Client: The target is RNA polymerase subunit sigma-24 from Bacteroidota, possibly just one domain of it.
Its sequence: MKKKSDAELLQAYQSLEDHDSLAALFIRYAAQVLGLCMQYLKHSADAEDAVMDIYTHIQKPLRHQNVQHFKAWIMQVSRNHCLQILRKKKGKYSIDITELNHMESTDNLHQVYIEDQWLDIMEEELENLSEEQQICLRMMYLEGHSYKEIAAIKDYELKKVKSYIQNGKRNLALRVEARKNHE
The binder is a 73-residue minibinder, and this is the starting design: SSQRILDWAAMLFLIQNDDDDPDLEAAEEYFRSLAEVVEKHGFSARDLAEAVLERAHRLPEEVKELVRRYANQ

Here is the predicted structure of the unmutated complex.
Amino acid sequence: MKKKSDAELLQAYQSLEDHDSLAALFIRYAAQVLGLCMQYLKHSADAEDAVMDIYTHIQKPLRHQNVQHFKAWIMQVSRNHCLQILRKKKGKYSIDITELNHMESTDNLHQVYIEDQWLDIMEEELENLSEEQQICLRMMYLEGHSYKEIAAIKDYELKKVKSYIQNGKRNLALRVEARKNHE
Amino acid sequence: SSQRILDWAAMLFLIQNDDDDPDLEAAEEYFRSLAEVVEKHGFSARDLAEAVLERAHRLPEEVKELVRRYANQ
């Protein structure tokens, strides 16, 4: 078997500008990158476009970057790219945070799922959370990572990961309830 | 599109029920309500249970056991 390691393919790209080696390296993980993009973007055409954008965007940085674990690196780059796409889409709707502080907290998440339109509203409100809150909630509840895994992957303190998740859940519930009351 | 419904229903269940002090009757009622939603979109309660269990790092064991009953249907 003459299968080259990730490190050998990356070194060939970095030292010789061997784009065939970069393509071979990326192809090894393209299905996993696409799967992640589908989890975040939910639409196959958008996810396929994101995979191509990721391949294009990594070429210049990767020429000089010391990447010891390519799989972990490409998945992190892909996650960040998807989050950036989601940030560009937000802004359709906003509620003043001071209005949220005056609202009664209830079991509103149970009622939101009754109608299909509320799944879109929940997704929109998740996108309106702080970046750290959004990523921690997605990594835990959509990707299935533990607190410790999120802390390791994002290089966050474990206490902050727990806080982002607890505050994120509370803020999401308040934002969804506010949407329901104004719509 | 259909997978989106399953993923979000699982996320809603997990967010609501990863509390250290579970109310099992409320948790089961919530699960069944979400199962009705996903069933309208071509999924089963088993599919929802499997999606929840794949992500169930923080669920109390009693809640996991409740959900496993639906995964074993």
What is the target, and where does the binder sit?

Consultant: It belongs to the sigma factors, which guide RNA polymerase to promoters. The site is mostly helical. Target residues L119, M122, L126, L137 and L142 give it a greasy stretch, with acidic D116, D120 and E123 alongside. Y141 and K169 lie at one side, and loops around V112 and H145 complete it. The binder's helix 1 covers the greasy stretch, helix 2 reaches the V112 loop, and the end of helix 3 meets the H145 loop. All structures and binding effects here come from computation; none has been measured in a lab. Each trial alters the template, meaning the best design so far.

Client: Trial 1 is I5R + W8M, both in helix 1. I5 rests on target L119, and W8 covers M122, E123 and L126. Any binding penalty?

Consultant: None; the pair is a predicted bonus, and it becomes the template. R5 now forms salt bridges with D116 and D120 and still touches L119. M8 contacts M122, E123 and L142. A positive charge facing two acids probably helps, but the trial can't separate the two mutations.

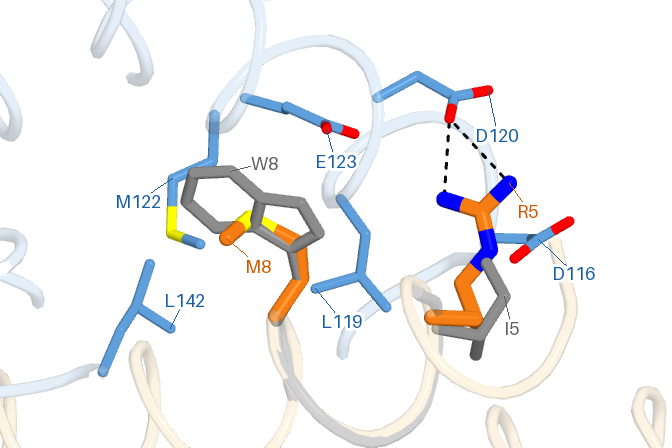
Close-up of I5R + W8M, with old side chains in gray, new ones in orange and target residues D116, L119, D120, M122, E123 and L142 in blue. Only one of the repeated predictions is pictured each time, with dashes for its possible hydrogen bonds; the discussion ignores those that don't recur across predictions.

Client: Trial 2 is L12F + S33T. L12, in helix 1, contacts I114 and M122. S33, in helix 2, hydrogen-bonds to the backbone of V112 and I114. Is this pair something I'd regret ordering, binding-wise?

Consultant: Not really; predicted binding is about the same, so the template stays. F12 touches M122 and L172, while T33 rests on I114 without the hydrogen bonds. M8 loses M122 as the pose shifts. Position 12 stays greasy, and the gains and losses may roughly cancel.

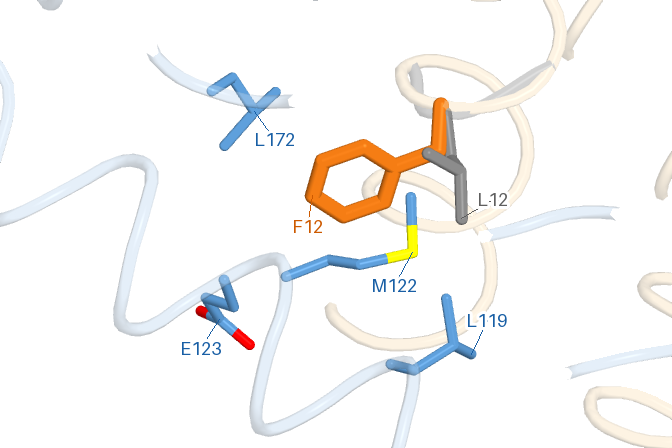
Close-up of L12F, with target residues L119, M122, E123 and L172.

Client: Trial 3 is M8W + R55F. M8 contacts M122, E123 and L142. R55, in helix 3, hydrogen-bonds to the backbone of L142 and lies against L142 and G144. Hypothetically, would this make the binder worse at binding the target or better?

Consultant: Worse, and by a wide margin in the prediction. The template is kept. The model finds no reliable arrangement, so there are no new contacts to read. F55 can't replace the arginine's side-chain hydrogen bond, which may matter. W8 was already in the starting design, so tryptophan there isn't impossible, and the blame can't be divided.

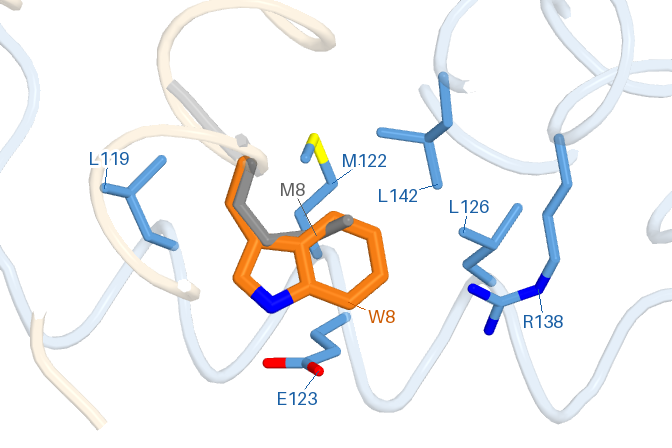
Close-up of M8W, with target residues L119, M122, E123, L126, R138 and L142.

Client: Trial 4 is R5K alone. R5 has its salt bridges to D116 and D120 and its contact with L119. Any binding penalty from swapping one positive residue for another?

Consultant: None; it's a predicted bonus, and K5 joins the template. K5 keeps all those contacts and adds a hydrogen bond to the backbone of D116. M8 also reaches L119, though H57 loses a hydrogen bond to the backbone of H145. The retained charge suits the acids, and the added hydrogen bond may account for the gain.

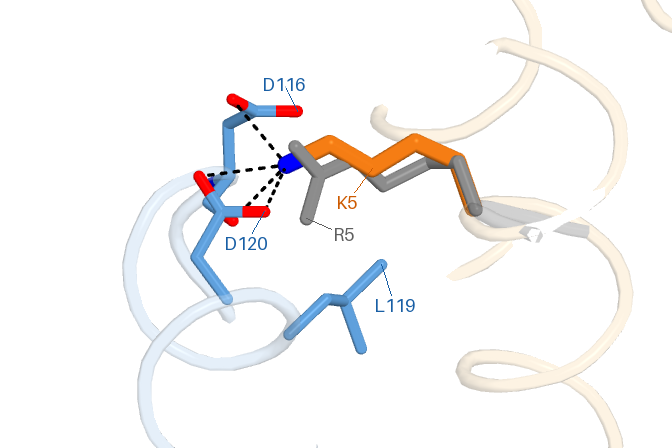
Close-up of R5K, with target residues D116, L119 and D120.

Client: Trial 5 is L34Q in helix 2, where L34 sits against I114. Is L34Q something I'd regret ordering, binding-wise?

Consultant: Probably; predicted binding gets worse, and the template keeps L34. Q34 holds no lasting contact with the target, and nearby V37 loses D116. A polar side chain is likely a poor substitute for leucine beside greasy I114.

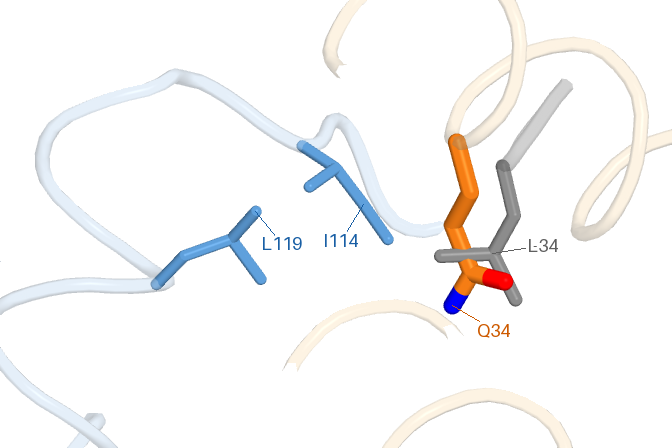
Close-up of L34Q, with target residues I114 and L119.

Client: Trial 6 is A9L + H41Q. A9, in helix 1, only grazes L119, while H41, in helix 2, hydrogen-bonds to D116. Hypothetically, better or worse at binding?

Consultant: Worse, with a large predicted loss, so neither mutation is kept. No dependable pose emerges, and the contacts can't say why. Leucine is much bulkier than alanine, so crowding at position 9 is one possibility, but H41Q hasn't been cleared.

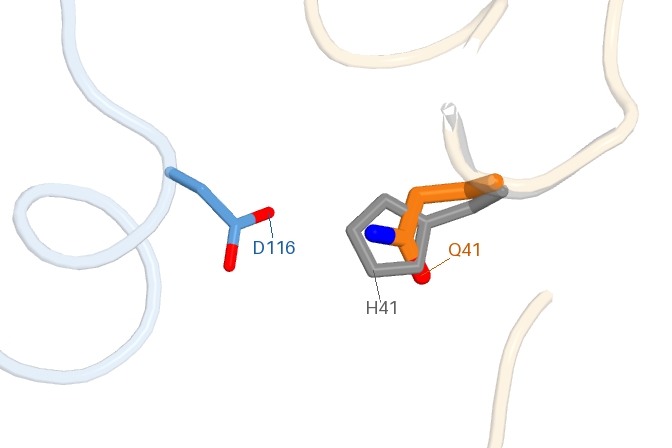
Close-up of H41Q, with target residue D116.

Client: Trial 7 is A26L in helix 2. A26 has no lasting contact with the target. Any binding penalty?

Consultant: None; it's a predicted bonus, and L26 enters the template. L26 itself makes only a light contact with V112, but neighboring E29 now meets H110 and V112. The larger greasy side chain may help a little at V112, though these contacts only partly explain the gain.

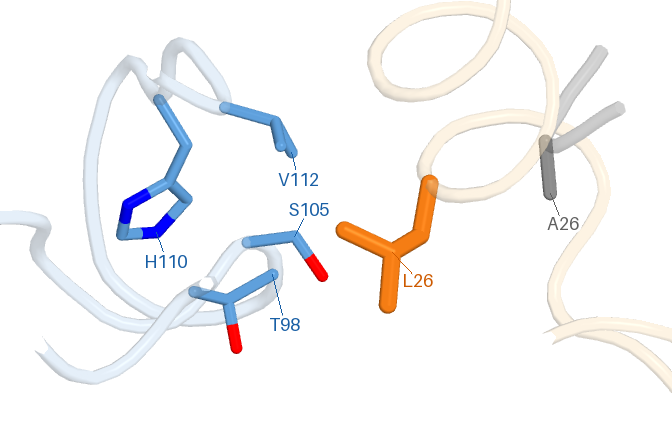
Close-up of A26L, with target residues T98, S105, H110 and V112.

Client: Trial 8 is R4P + A9E, both in helix 1. R4 lies against E123 and forms a salt bridge with it; A9 still just grazes L119. Is this pair something I'd regret ordering, binding-wise?

Consultant: Probably; predicted binding gets far worse, and the template is unchanged. Again the model offers no trustworthy pose. R4P removes the positive charge that pairs with E123, a plausible cost, but A9E could be equally to blame.

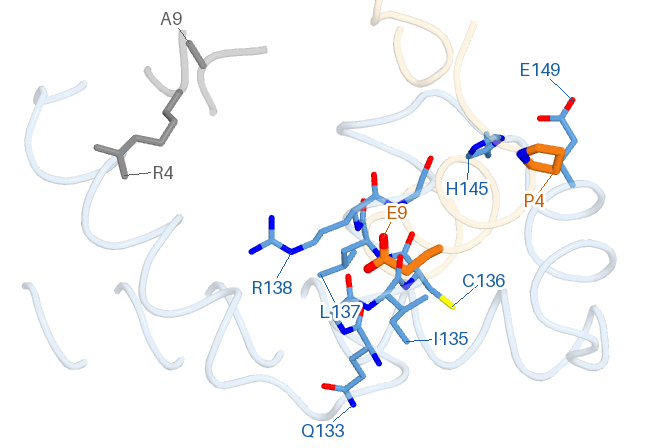
Close-up of R4P + A9E, with target residues Q133, Q134, I135, C136, L137, R138, M139, H145 and E149.

Client: Trial 9 is Y30N in helix 2, where Y30 covers V112 and I114. Hypothetically, would it make this binder worse at binding the target or better?

Consultant: Worse, according to the prediction, so Y30 stays in the template. N30 has only faint contact with Q111 and V112, and E29 loses H110. Asparagine is smaller and more polar than tyrosine, so it likely covers this greasy spot less well.

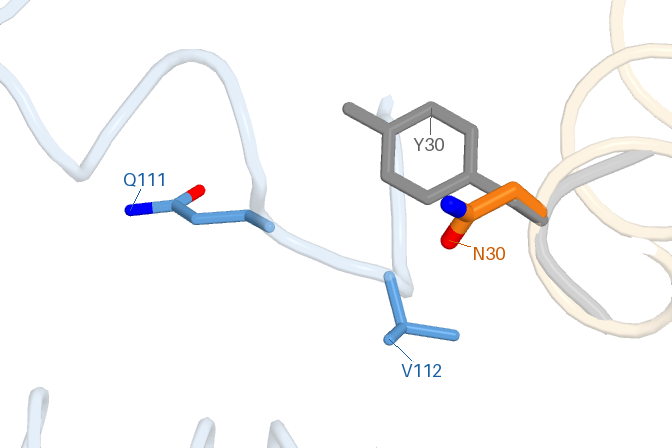
Close-up of Y30N, with target residues Q111 and V112.

Client: Trial 10 is L14Q + H57T. L14, in helix 1, lies on Y141. H57, in the loop after helix 3, touches G144 and H145 and hydrogen-bonds to the backbone of G144. Any binding penalty?

Consultant: None; the pair is a predicted bonus, and both enter the template. Q14 stays on Y141 and adds a hydrogen bond to its backbone. T57 still touches G144 and H145 but loses the hydrogen bond. As the pose shifts, L12, I15 and Q16 gain contacts with L109, while E29, Y30 and V37 each lose one elsewhere. Glutamine's polar side chain probably contributes, but the two mutations aren't separated.

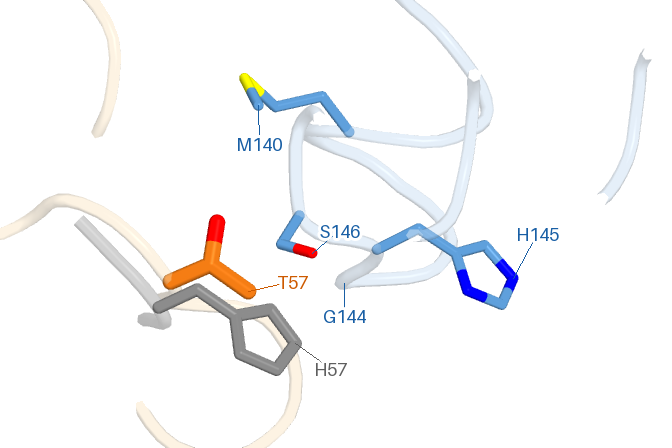
Close-up of H57T, with target residues M140, G144, H145 and S146.

Client: Trial 11 is E29R + Y30L. E29 touches K71 and V112. Y30 now contacts H110, Q111 and V112 and hydrogen-bonds to the backbone of H110. Is this pair something I'd regret ordering, binding-wise?

Consultant: Not really; predicted binding is about unchanged, and the template stands. R29 hydrogen-bonds to the backbone of H110 and touches V112; L30 covers V112 and I114. K5 and H41 gain contact with D116, but L12, I15 and Q16 lose L109. Leucine keeps position 30 greasy, which may be why this pair avoids the loss seen with Y30N.

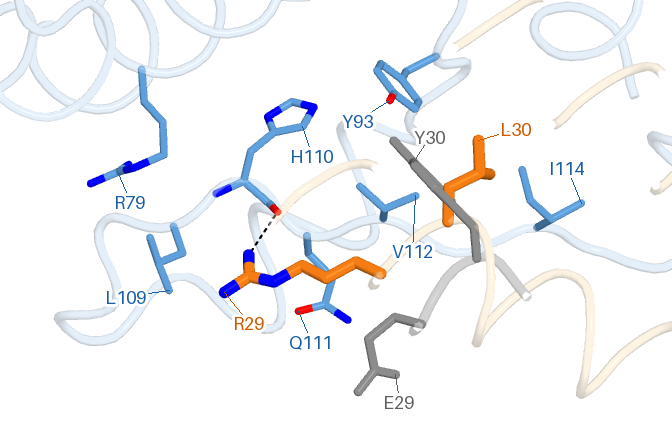
Close-up of E29R + Y30L, with target residues R79, Y93, L109, H110, Q111, V112 and I114.

Client: Trial 12 is L12A + I15M in helix 1. L12 contacts L109, I114 and M122; I15 contacts L109, Y141 and K169. Hypothetically, better or worse?

Consultant: Neither, as far as the prediction can tell, so the template keeps L12 and I15. A12 touches W118 and M122, while M15 touches Y141, K169 and L172. T57 gains S146, but Q16 loses its contacts with L109, H110 and Q111. Both new side chains are still nonpolar, which may soften the change.

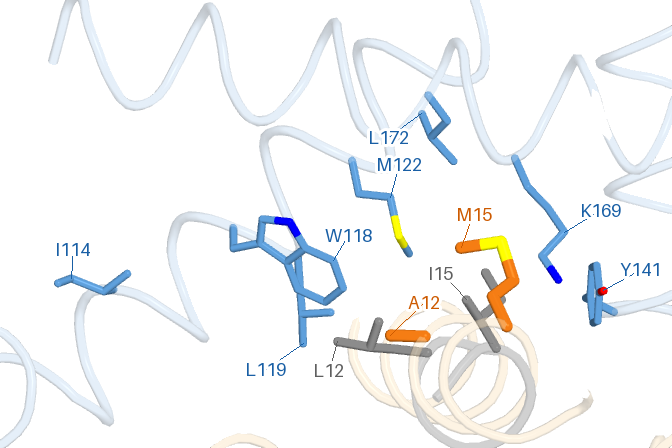
Close-up of L12A + I15M, with target residues I114, W118, L119, M122, Y141, K169 and L172.

Client: Trial 13 is D7A + E25R. D7, in helix 1, makes slight contact with L142. E25, in helix 2, hydrogen-bonds to Q32 and forms a salt bridge with K71. Any binding penalty?

Consultant: Yes, a large one is predicted, and the template is unchanged. The binder adopts a different pose, in which A7 lightly touches A72 and L142 and R25 has no stable target partner. E25R replaces K71's opposite charge with a like one, a probable problem, though D7A may share the blame.

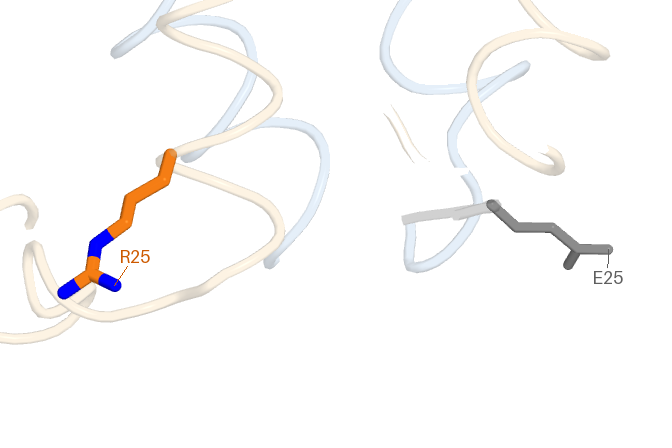
Close-up of E25R, with no target residue near enough to be drawn.

Client: Trial 14 is D18L alone, in the loop after helix 1. D18 hydrogen-bonds to Y141 and forms a salt bridge with K169. Is D18L something I'd regret ordering, binding-wise?

Consultant: Probably; predicted binding gets far worse, and D18 stays in the template. L18 rests on Y141 but has no charge to offer K169, the likely main cost. T57 also loses H145.

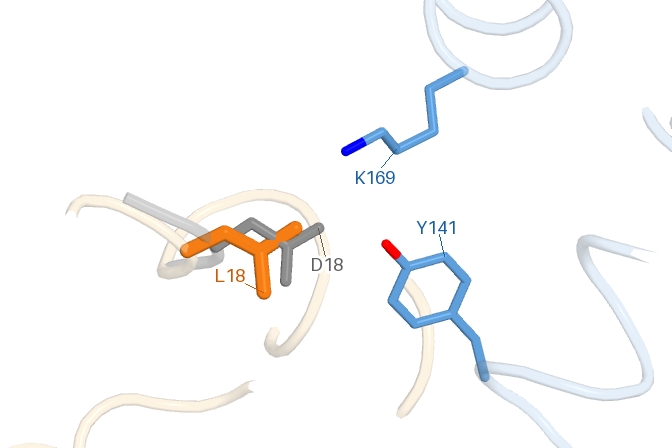
Close-up of D18L, with target residues Y141 and K169.

Client: Trial 15 is K5I + Q14L. K5 has its salt bridges to D116 and D120, its hydrogen bond to the D116 backbone and its contact with L119. Q14 touches Y141 and hydrogen-bonds to its backbone. Hypothetically, better or worse?

Consultant: Worse, and far worse in the prediction, so the template is kept. I5 brushes L119 and D120, and L14 keeps only its contact with Y141. V37 gains I114 and E115, but L12 and I15 lose L109. Losing the positive charge beside two acids is a likely contributor; the share due to Q14L is unknown.

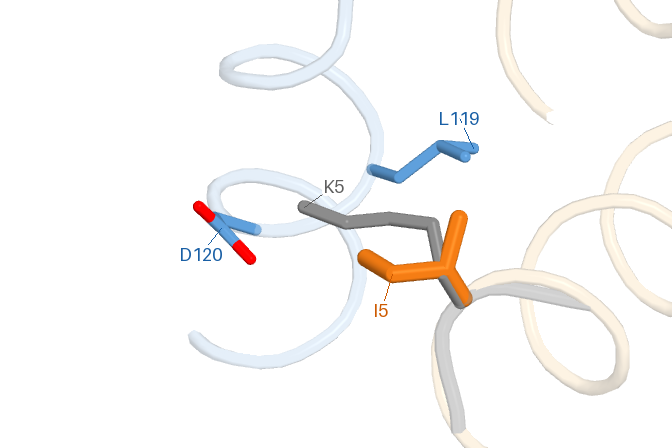
Close-up of K5I, with target residues L119 and D120.

Client: So which design comes out on top?

Consultant: The template from trial 10. It carries I5K, W8M, L14Q, A26L and H57T, and is predicted to bind far better than the starting design.
Best design: SSQRKLDMAAMLFQIQNDDDDPDLELAEEYFRSLAEVVEKHGFSARDLAEAVLERATRLPEEVKELVRRYANQ

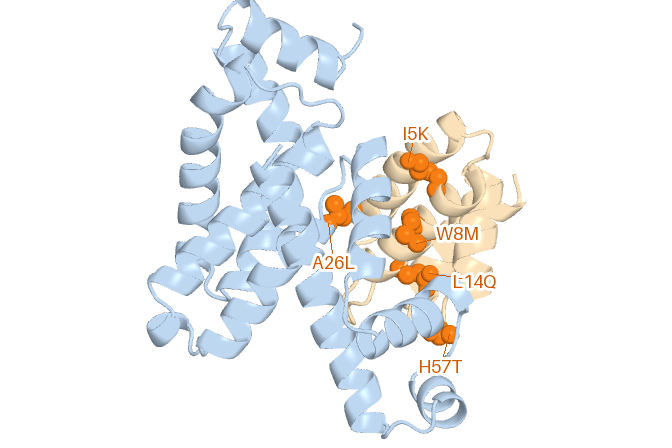
The whole complex, target in pale blue and binder in pale orange, with the side chains that differ from the starting design as orange spheres.

Client: What does this target want from a binder?

Consultant: The predictions favor a positive residue at position 5, facing D116 and D120, with lysine ahead of arginine. They clearly favor an acid at position 18 for K169. An acid at 25, facing K71, and a positive residue at 4, facing E123, also look sensible, but both were tested only in pairs.

Greasy contacts matter too. Leucine is favored at 34 and 26, and position 30 seems to want a large side chain, tyrosine or perhaps leucine, rather than asparagine. M8 and M11 cover the greasy stretch; methionine at 8 is only tentatively better than tryptophan, and M11 was never varied. Position 12 looks tolerant, since phenylalanine and alanine each appeared in a pair that changed little.

Glutamine at 14 looks promising for Y141, but it was never tested alone. The cautious choice is to keep A9 and R55, whose replacements appeared only in pairs with large predicted losses. Above all, avoid stripping away charges that already have an opposite partner on the target.